# An antibody Fv interface with a RelE/ParE family toxin

An arginine projected from a loop near the C-terminus of the target, a RelE/ParE family toxin of a type II toxin-antitoxin system, and met the light chain of an antibody Fv. All structures and outcomes described here were predicted by a structural model and, although plausible, have not been verified by measurement.

Target sequence: MNVKYRPSAIFDIESTAGYMEHELGNENAARKFRTRILQGISLLKKQPMMGMLLKERFDEIETEIRFFIIDKQIVFYEVNAAIEQIEVIRVLDSRTDYLALLFSQD

Starting Fv: VH: EVQLQQFGAELVKPGASVKISCKASGYTSTNFVYDWVKQSHGKSLEWIGDIGTFSGEIVYNQKFKGKATLTVDKSSSTAYMELRSLTSEDTAIYYCARYYLIYDYHWGQGTSVTVSS VL: DIVMTQSPSSLSVSAGEKVTMSCKSSQSLYFSHYKYNYLAWYQQKPGQPPKLLISGASTRASGVPDRFTGSGSGTDFTLTISSVQAEDLAVYYCQNPDEFTVTFGAGTKLELK

Backbone model:
């Protein structure tokens, strides 16, 4: 299956890496973070159903969004089997109010 | 419901190693992070490192590199920490904590390690 | 590395009094992308493991009473207990859970008179 990133997911990854590089002064950690996240997401190409359905973890949420965790980051994605596509929606820190961020338009 | 089981005490000699276990009970999704924290008597908490069960990625506090080794056994839902070349400075309570998401963050009761001749 | 400085080191108060304690970090903990401060507060009662009270500087964890309030942003953070109860006897730690390290403050010990 093909993996497509929403602009918001790319912005999530690059904002976190930018924070590491610029605010924390750690260019090597930013590079390692990008590599680890992209490598983990690439596993979806062969295992599109490896993430848990969000509605199975959070009873009151009606969605087909799936998620899995890479270290302390949550990858939210959807599978569209009809067009053989995986869409990465957000990549959010698990310590934040990630559900509010995921479903917020602001 | 998740509960983390740690043994209460370990008495060891200087220069030896000890391996502390942290066993999770209950059934949840497979992707966890186990944190390890040291607390010497009357002192603050020190983060030792963490290990993620998804990739096996380990992050160590630089102070504990070479002292601690973190592992997990997914089949038994057990995290381990081995401390090597023990000295009196290693006498402390060692906590494990497991989190999946912010609402699934649980701590063990701690293992007291005493290094004495 | 980020240094977390807590003050005071100890407090002695009567039940029902308001308590305020401070945590200061050597650099900003605010990440504008998430509008989030990487600052947590923990309570450790005698003989028990630490318990999460506050995440993101101001968000109470599940089951934490309303009398506990976290505030502040950037480098200056405050934990307030509006009316101290006997069960609040503990050491309170601030924590910066960074991507690479986790740093705790030295703690503020709350004692009841």
């Amino acid at each position: 299956m093909n993996v497509k990133y929403r602009p918001s997911a790319i912005f999530d990854i690059e904002s976190t890496a930018g924070y590491m590089e610029h605010e924390l002064g750690n260019e090597n950690a930013a590079r390692k973070f990008r590599t680890r996240i992209l490598q983990g997401i690439s596993l979806l190409k062969k295992q599109p159903m490896m993430g848990m359905l969000l509605k199975e973890r959070f009873d009151e949420i009606e969605t087909e969004i799936r998620f899995f965790i890479i270290d302390k980051q949550i990858v939210f994605y959807e599978v569209n089997a009809a067009i053989e596509q995986i869409e990465v929606i957000r990549v959010l820190d698990s310590r934040t109010d990630y559900l509010a961020l995921l479903f917020s338009q602001d | 419901e998740v509960q983390l089981q740690q043994f209460g005490a370990e008495l060891v000699k200087p220069g030896a190693s000890v391996k502390i276990s942290c066993k999770a009970s209950g059934y949840t999704s497979t992707n966890f992070v186990y944190d390890w924290v040291k607390q010497s008597h009357g002192k603050s908490l020190e983060w030792i490192g963490d290990i993620g069960t998804f990739s096996g990625e380990i992050v160590y506090n630089q102070k504990f590199k070479g002292k601690a080794t973190l592992t997990v056994d997914k089949s038994s839902s057990t995290a381990y920490m081995e401390l090597r070349s023990l000295t009196s400075e290693d006498t402390a309570i060692y906590y494990c904590a497991r989190y999946y998401l912010i609402y699934d963050y649980h701590w063990g009761q701690g293992t007291s390690v005493t290094v004495s001749s | 590395d980020i240094v977390m400085t807590q003050s005071p080191s100890s407090l002695s108060v009567s039940a029902g009094e308001k308590v305020t304690m401070s945590c200061k970090s050597s650099q900003s903990l605010y990440f504008s992308h998430y509008k989030y401060n990487y600052l947590a507060w923990y309570q450790q009662k005698p003989g028990q493991p630490p318990k999460l009270l506050i995440s993101g500087a101001s968000t109470r964890a599940s089951g934490v009473p309303d009398r506990f309030t976290g505030s502040g942003s950037g480098t200056d953070f405050t934990l307030t207990i509006s009316s101290v109860q006997a069960e609040d006897l503990a050491v309170y730690y601030c924590q910066n859970p960074d991507e690479f390290t986790v740093t705790f403050g030295a703690g503020t010990k709350l004692e009841l008179k």

Binder residues carry the prefix H: (heavy chain) or L: (light chain), and target residues carry none. Numbering is sequential along each chain rather than by an antibody scheme.

At the start, the light chain engaged that arginine, R95, together with nearby D93 and a helical face running from F11 to L24. The heavy chain covered the stretch from F68 to K72. Each variant was built on and compared with the template, meaning the best design up to that point. Substitutions were carried forward only where stated.

## The hydrophobic patches and the R95 loop

L:F100D replaced a CDR-L3 phenylalanine that lay against M20, L24 and A29. It was predicted to render the binder neither more nor less potent at binding the target. The aspartate hydrogen-bonded to N26, suggesting that the ring's packing was either worth little or offset by this bond.

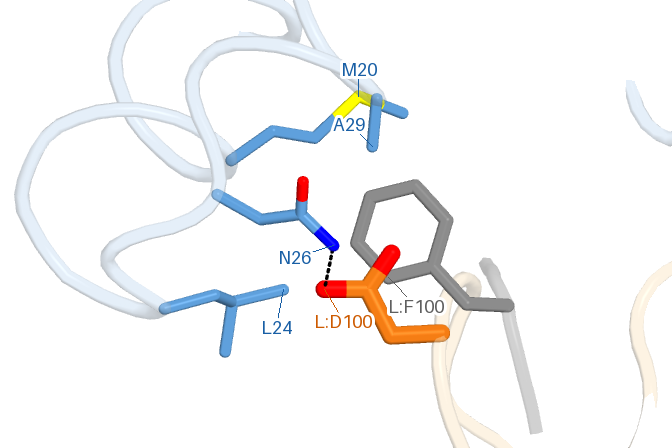
L:F100D with M20, L24, N26 and A29, showing the old side chain in gray, the new one in orange and target residues in blue. These views use one predicted model apiece and draw its polar contacts as dashes; only those that persist from model to model count as bonds in the text.

H:F54R exchanged the CDR-H2 ring that rested on L43, F68 and I70. Swapped into the template, it severely impaired modelled binding. The arginine only grazed F68, I69 and I70, probably because a charged, flexible side chain was a poor match for this hydrophobic patch.

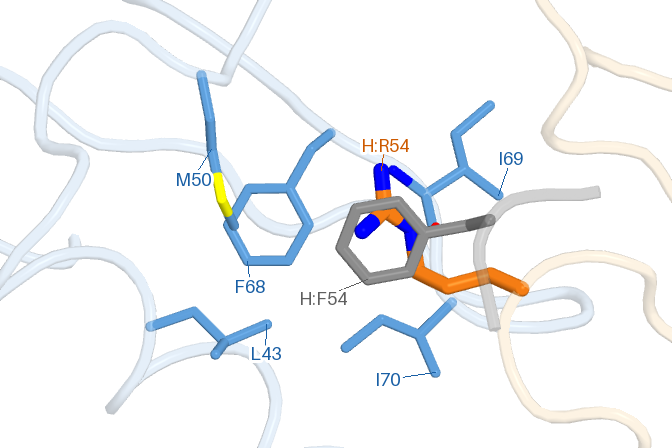
H:F54R beside target L43, F68, I69 and I70.

L:Y38F removed the hydroxyl from a CDR-L1 tyrosine that touched and hydrogen-bonded to D93. Predicted affinity stood about level with that of the template. The phenylalanine packed against D93, R95 and T96, so the hydroxyl appeared dispensable while the ring remained.

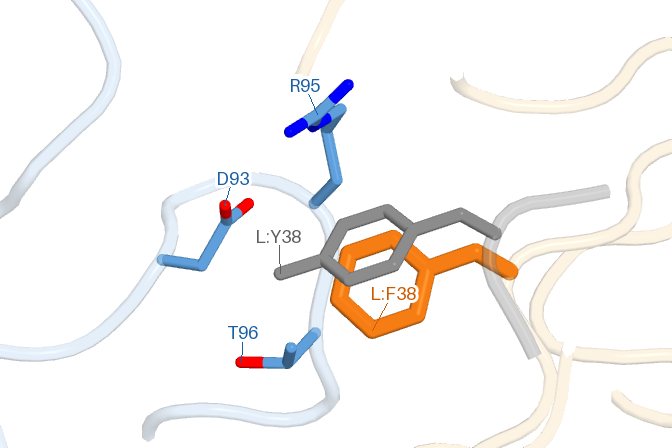
L:Y38F with target D93, R95 and T96.

L:P97N altered a CDR-L3 proline whose backbone hydrogen-bonded to R95. This variant was expected to bind more tightly than the template, and it became the new template. The asparagine kept the backbone bond, while L:D98 lost its own bond to R95 and L:Y38 gained contact with Y19. These contacts did not clearly explain the gain, although releasing the proline's backbone constraint may have helped the loop settle.

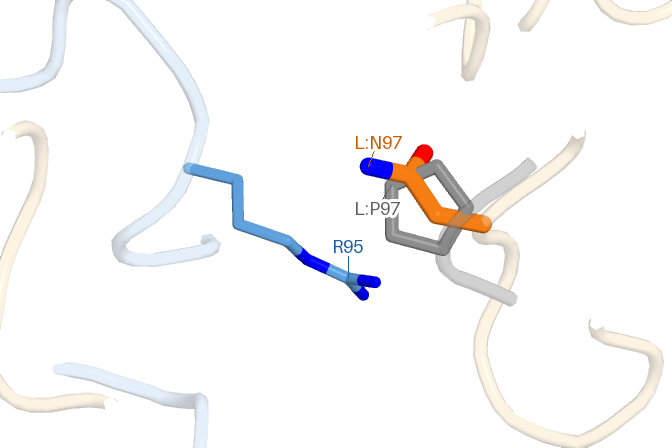
L:P97N next to target R95.

## CDR-L1 and the heavy-chain loops

L:Y30D changed a CDR-L1 tyrosine that only brushed Y19. It rendered the binder less potent in the prediction. The aspartate was equally peripheral, and across the interface H:Y99 lost its contacts with K72 and S94. Nothing at the substituted position itself accounted for the decline.

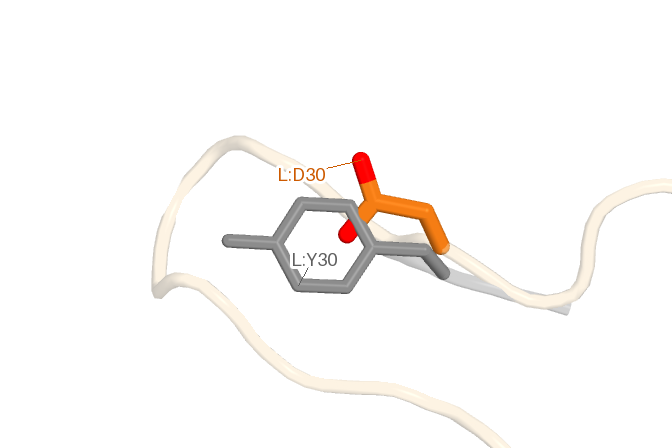
L:Y30D, with no target residue near enough to be drawn.

H:N31D + H:V33A + H:L101F + L:Y34M spanned three loops. In the template, H:N31 bonded to the I69 backbone, H:V33 touched D71 and K72, and H:L101 lay on I69 and I74. L:Y34 packed against L92, D93 and T96 and hydrogen-bonded to T16 and the D93 backbone. Together, the substitutions impaired computed binding. H:D31 and H:A33 made backbone bonds with D71, H:F101 lay against R57 and F67, and L:M34 kept only L92 and T96. The lost tyrosine bonds may have contributed, but no single cause was isolated.

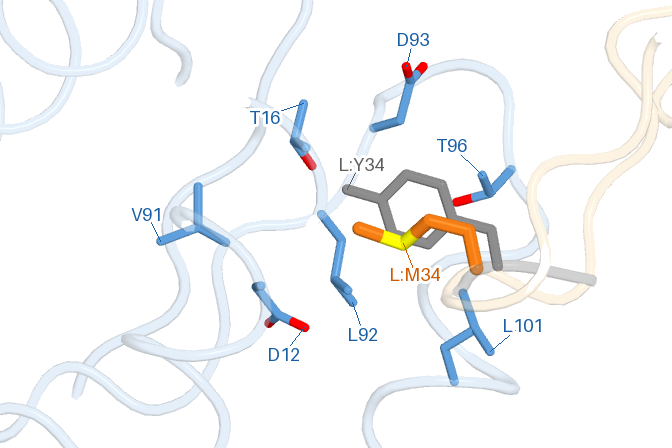
L:Y34M with target T16, L92, D93 and T96.

L:F31Y added a hydroxyl to the CDR-L1 ring lying across S15, T16 and Y19. Modelled affinity fell below that of the template. The tyrosine hydrogen-bonded to T16 and to the backbone of S15 and T16, but packed only against Y19. The new bonds apparently did not repay the lost packing and the cost of stripping water from a hydroxyl.

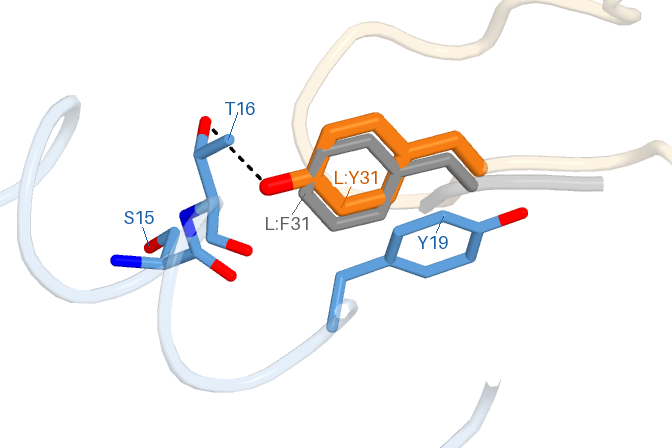
L:F31Y against target S15, T16 and Y19.

H:Y100I replaced a CDR-H3 tyrosine that leaned on I69. The variant was expected to bind about as tightly as the template. The isoleucine found no stable contact, which suggested that the ring's contact with I69 contributed little in this template.

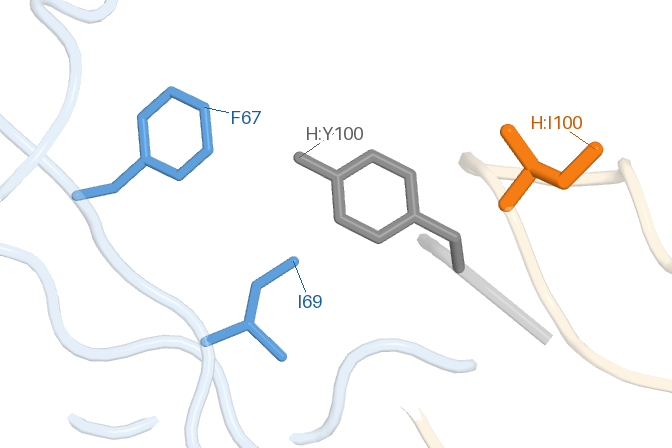
H:Y100I near target F67 and I69.

In H:T53R + H:F54M + L:L29R + L:Y38G, two of the original residues were marginal, H:T53 near D71 and L:L29 near Y19. H:F54 covered G40, F68 and I70, while L:Y38 touched Y19 and R95 and bonded to D93. The combination was predicted to render the binder far less potent. The Fv could not be placed reliably on the target, so no new contacts could be assigned. Removing two interface rings at once was a plausible but unproven cause.

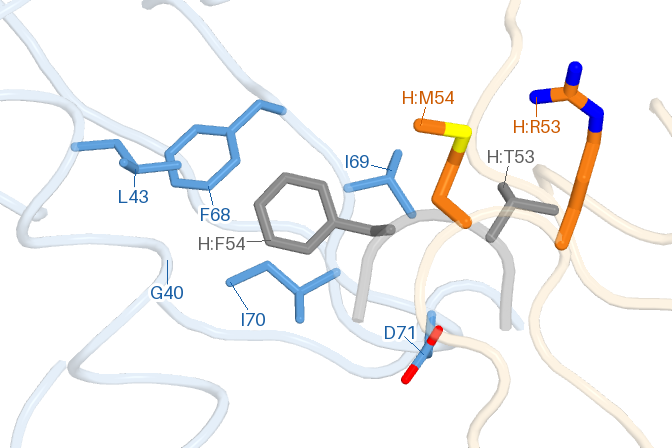
H:T53R + H:F54M with target G40, F68, I70 and D71.

L:Y34S shortened the tyrosine that linked T16 to the segment from L92 to T96. Introduced into the template, it impaired predicted binding. The serine scarcely reached T96, and the Fv shifted on the target. A hydroxyl on so short a side chain probably could not reproduce the tyrosine's bonds or packing.

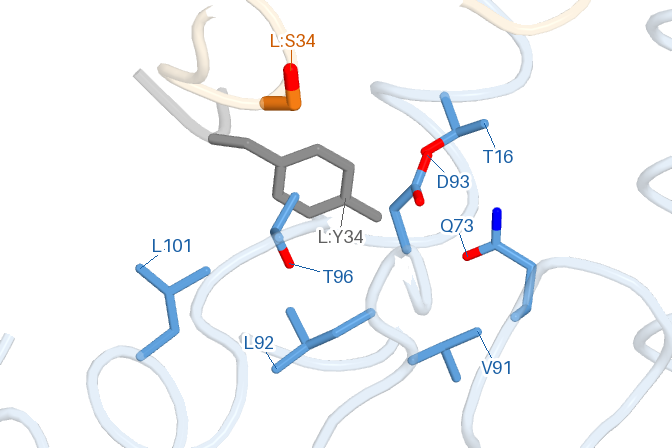
L:Y34S with target T16, L92, D93 and T96.

H:G52S + H:F54M + H:E57G + H:L101P affected only the heavy chain. H:G52 had skimmed D71, and H:E57 had skimmed K32, R36 and D71. H:F54 had packed against G40, F68 and I70, and H:L101 against I69 and I74. Computed affinity stood far below that of the template. H:S52 bonded to D71 and H:M54 retained F68 and I70, but H:G57 and H:P101 hardly met the target. Poorer hydrophobic coverage around I69 was a likely reason, though the four effects could not be separated.

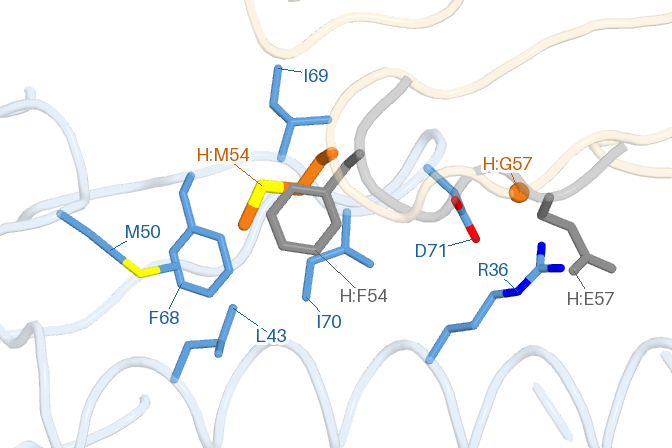
H:F54M + H:E57G with target R36, F68, I70 and D71.

## The light-chain face and the heavy-chain margins

L:F100Y added a hydroxyl to the ring that now touched M20, N26 and A29. The expectation was for binding about as tight as the template's. The tyrosine kept M20 and A29 and hydrogen-bonded to R36, while L:E99 lost both its salt bridge to R95 and its proximity to the like-charged D93. Position L:100 again appeared tolerant.

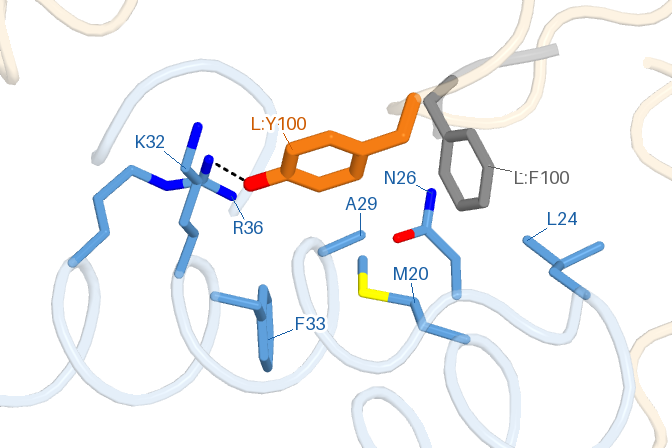
L:F100Y with target M20, N26, A29 and R36.

H:S55D + H:I102F + L:N97G + L:F100T changed both chains. H:S55 had touched R36 and bonded to D71, and H:I102 had lain loosely beside the R95 loop. L:N97 had held R95 through its backbone, and L:F100 had contacted M20, N26 and A29. The set rendered the binder less potent in the model. H:D55 formed a salt bridge with R36, H:F102 reached F58, L:G97 kept the backbone bond, and L:T100 made only glancing contact. The loss of the H:S55 bond or added flexibility at L:G97 might have outweighed the gains, but neither was tested alone.

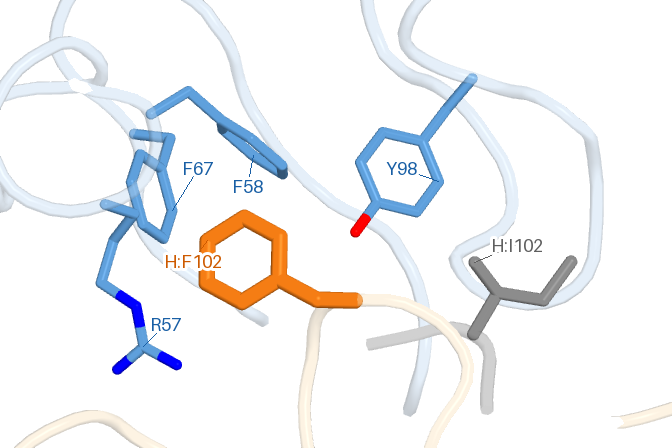
H:I102F with target R57, F58, F67 and Y98, the old binder overlaid on the new pose.

L:Y30E + L:H33K + L:Y34M + L:D98I reworked the light chain. L:H33 had packed against F11, D12 and S15 and bonded to D12, and L:Y34 had bridged T16 and D93. L:Y30 had grazed Y19, and L:D98 had touched L24. Placed in the template, the substitutions did not appreciably alter predicted binding. L:E30 stayed peripheral, L:K33 touched S15, L:M34 turned to F11, and L:I98 kept L24. New heavy-chain contacts, including a salt bridge from H:E57 to R36, may have offset the lost light-chain bonds.

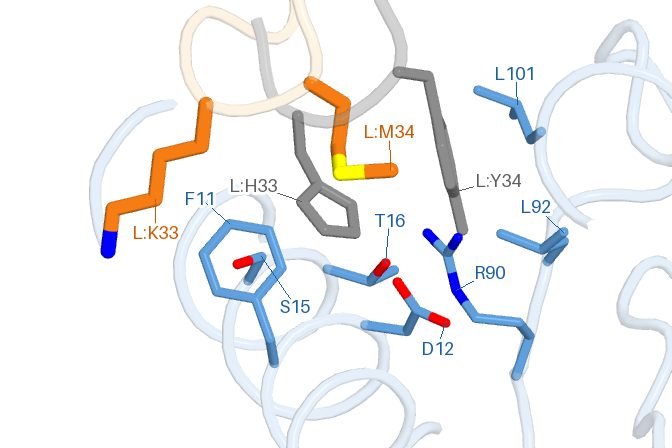
L:H33K + L:Y34M with target F11, D12, S15, T16 and L92.

L:Y34R put a positive charge in place of the tyrosine that contacted T16, L92, D93 and T96. Predicted affinity stood below that of the template. The arginine preserved the T16 bond and T96 contact but lost L92 and D93. Length and hydrogen-bonding capacity thus seemed insufficient to replace the ring.

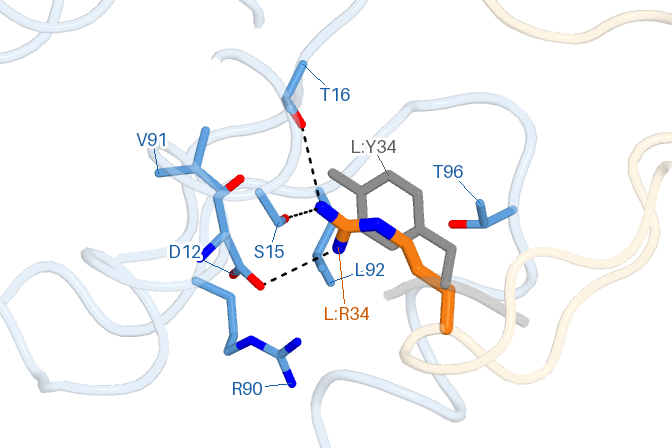
L:Y34R with target T16, R90, L92 and T96.

L:E99F replaced a CDR-L3 glutamate that touched M20 and formed a salt bridge with R95 while lying close to the acidic D93. The variant was expected to bind more tightly than the template, and the substitution was carried forward with L:P97N. The phenylalanine packed across T16, Y19 and M20. Covering this helical surface and removing the repulsion from D93 probably outweighed the lost salt bridge.

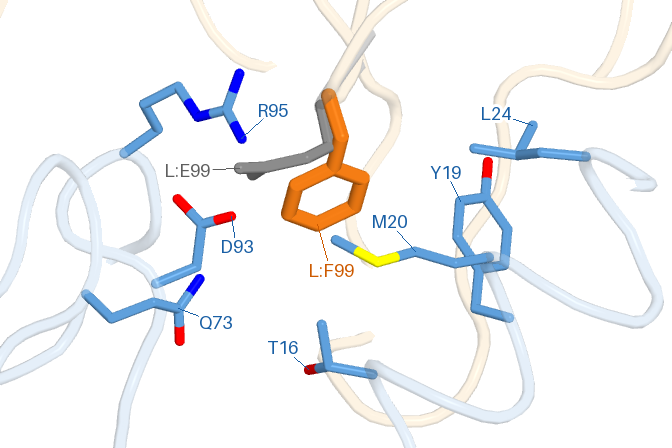
L:E99F with target T16, Y19, M20, D93 and R95.

H:D50Y + H:Y105H + L:D98G + L:F100D again involved both chains. H:D50 had only skirted K72 in this template, and H:Y105 had made no lasting contact. L:D98 had touched L24 and bonded to R95 through its backbone, and L:F100 had covered M20, L24, N26 and A29. The combination was predicted to render the binder more potent, and all four substitutions entered the template. H:Y50 packed against K72, H:H105 remained without steady contact, L:G98 kept the backbone bond, and L:D100 largely withdrew. H:Y100 took over from H:Y99 at K72 and S94. Packing along the lysine's hydrocarbon stem may have helped, but no one substitution could be credited.

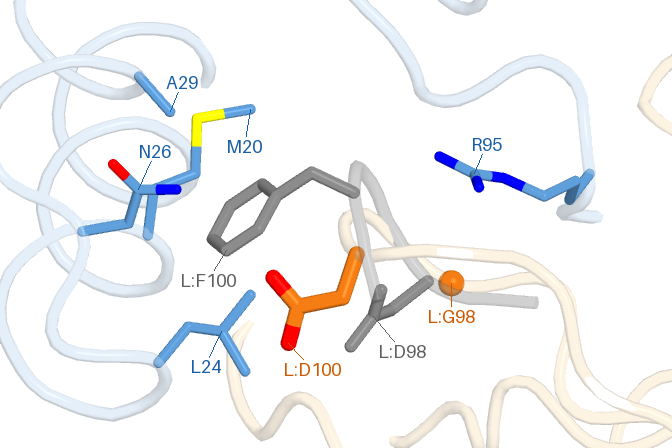
L:D98G + L:F100D with target M20, L24, N26, A29 and R95.

H:G52R introduced a long, basic side chain at a CDR-H2 glycine lying just within reach of D71. Weaker binding than the template's was expected. The arginine found no steady partner, while H:F54 lost F68, H:S55 lost its bond to D71, and H:E57 lost its packing against R36. The added bulk probably displaced the loop.

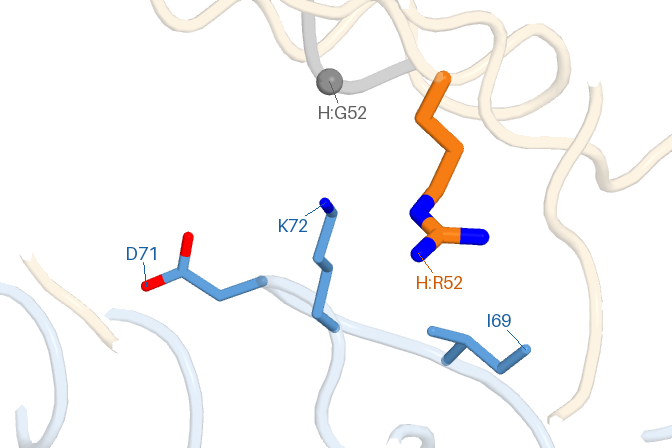
H:G52R near target I69, D71 and K72.

## The whole interface

The best design carried H:D50Y + H:Y105H + L:P97N + L:D98G + L:E99F + L:F100D. It was predicted to bind far better than the starting Fv, and its interface was modelled with confidence.

Final Fv: VH: EVQLQQFGAELVKPGASVKISCKASGYTSTNFVYDWVKQSHGKSLEWIGYIGTFSGEIVYNQKFKGKATLTVDKSSSTAYMELRSLTSEDTAIYYCARYYLIYDHHWGQGTSVTVSS VL: DIVMTQSPSSLSVSAGEKVTMSCKSSQSLYFSHYKYNYLAWYQQKPGQPPKLLISGASTRASGVPDRFTGSGSGTDFTLTISSVQAEDLAVYYCQNNGFDTVTFGAGTKLELK

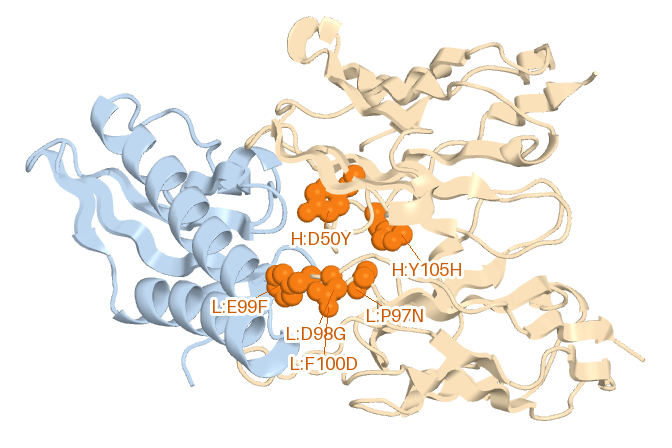
The final complex, with the target in pale blue, the binder in pale orange and side chains that differ from the start as orange spheres.

The predictions favored aromatic side chains on three parts of this target. H:F54 covered the hydrophobic patch of L43, F68 and I70, and every variant that replaced it fared far worse, although only arginine was tested alone. L:F31 and L:F99 covered the helix around T16 and Y19, where phenylalanine was preferred to tyrosine and glutamate, respectively. L:Y34 combined packing on L92 and T96 with bonds to the target backbone, and its loss was tolerated only in one combined variant.

Around R95, the favored design relied largely on backbone hydrogen bonds, including those from L:N97 and L:G98, with asparagine preferred to proline at L:97. Either tyrosine or phenylalanine served at L:38. H:V33, H:Y50 and H:Y100 packed against K72, while H:I102 and H:Y103 extended the interface to Y98, though the individual value of these contacts was not established. L:100 accepted aromatic or acidic side chains.

The predictions argued against arginine at H:52, H:54 or L:34, a short serine at L:34, an added hydroxyl at L:31, and aspartate at L:30. Overall, they favored keeping rings packed on the target's nonpolar surfaces over trading that packing for hydrogen bonds or salt bridges.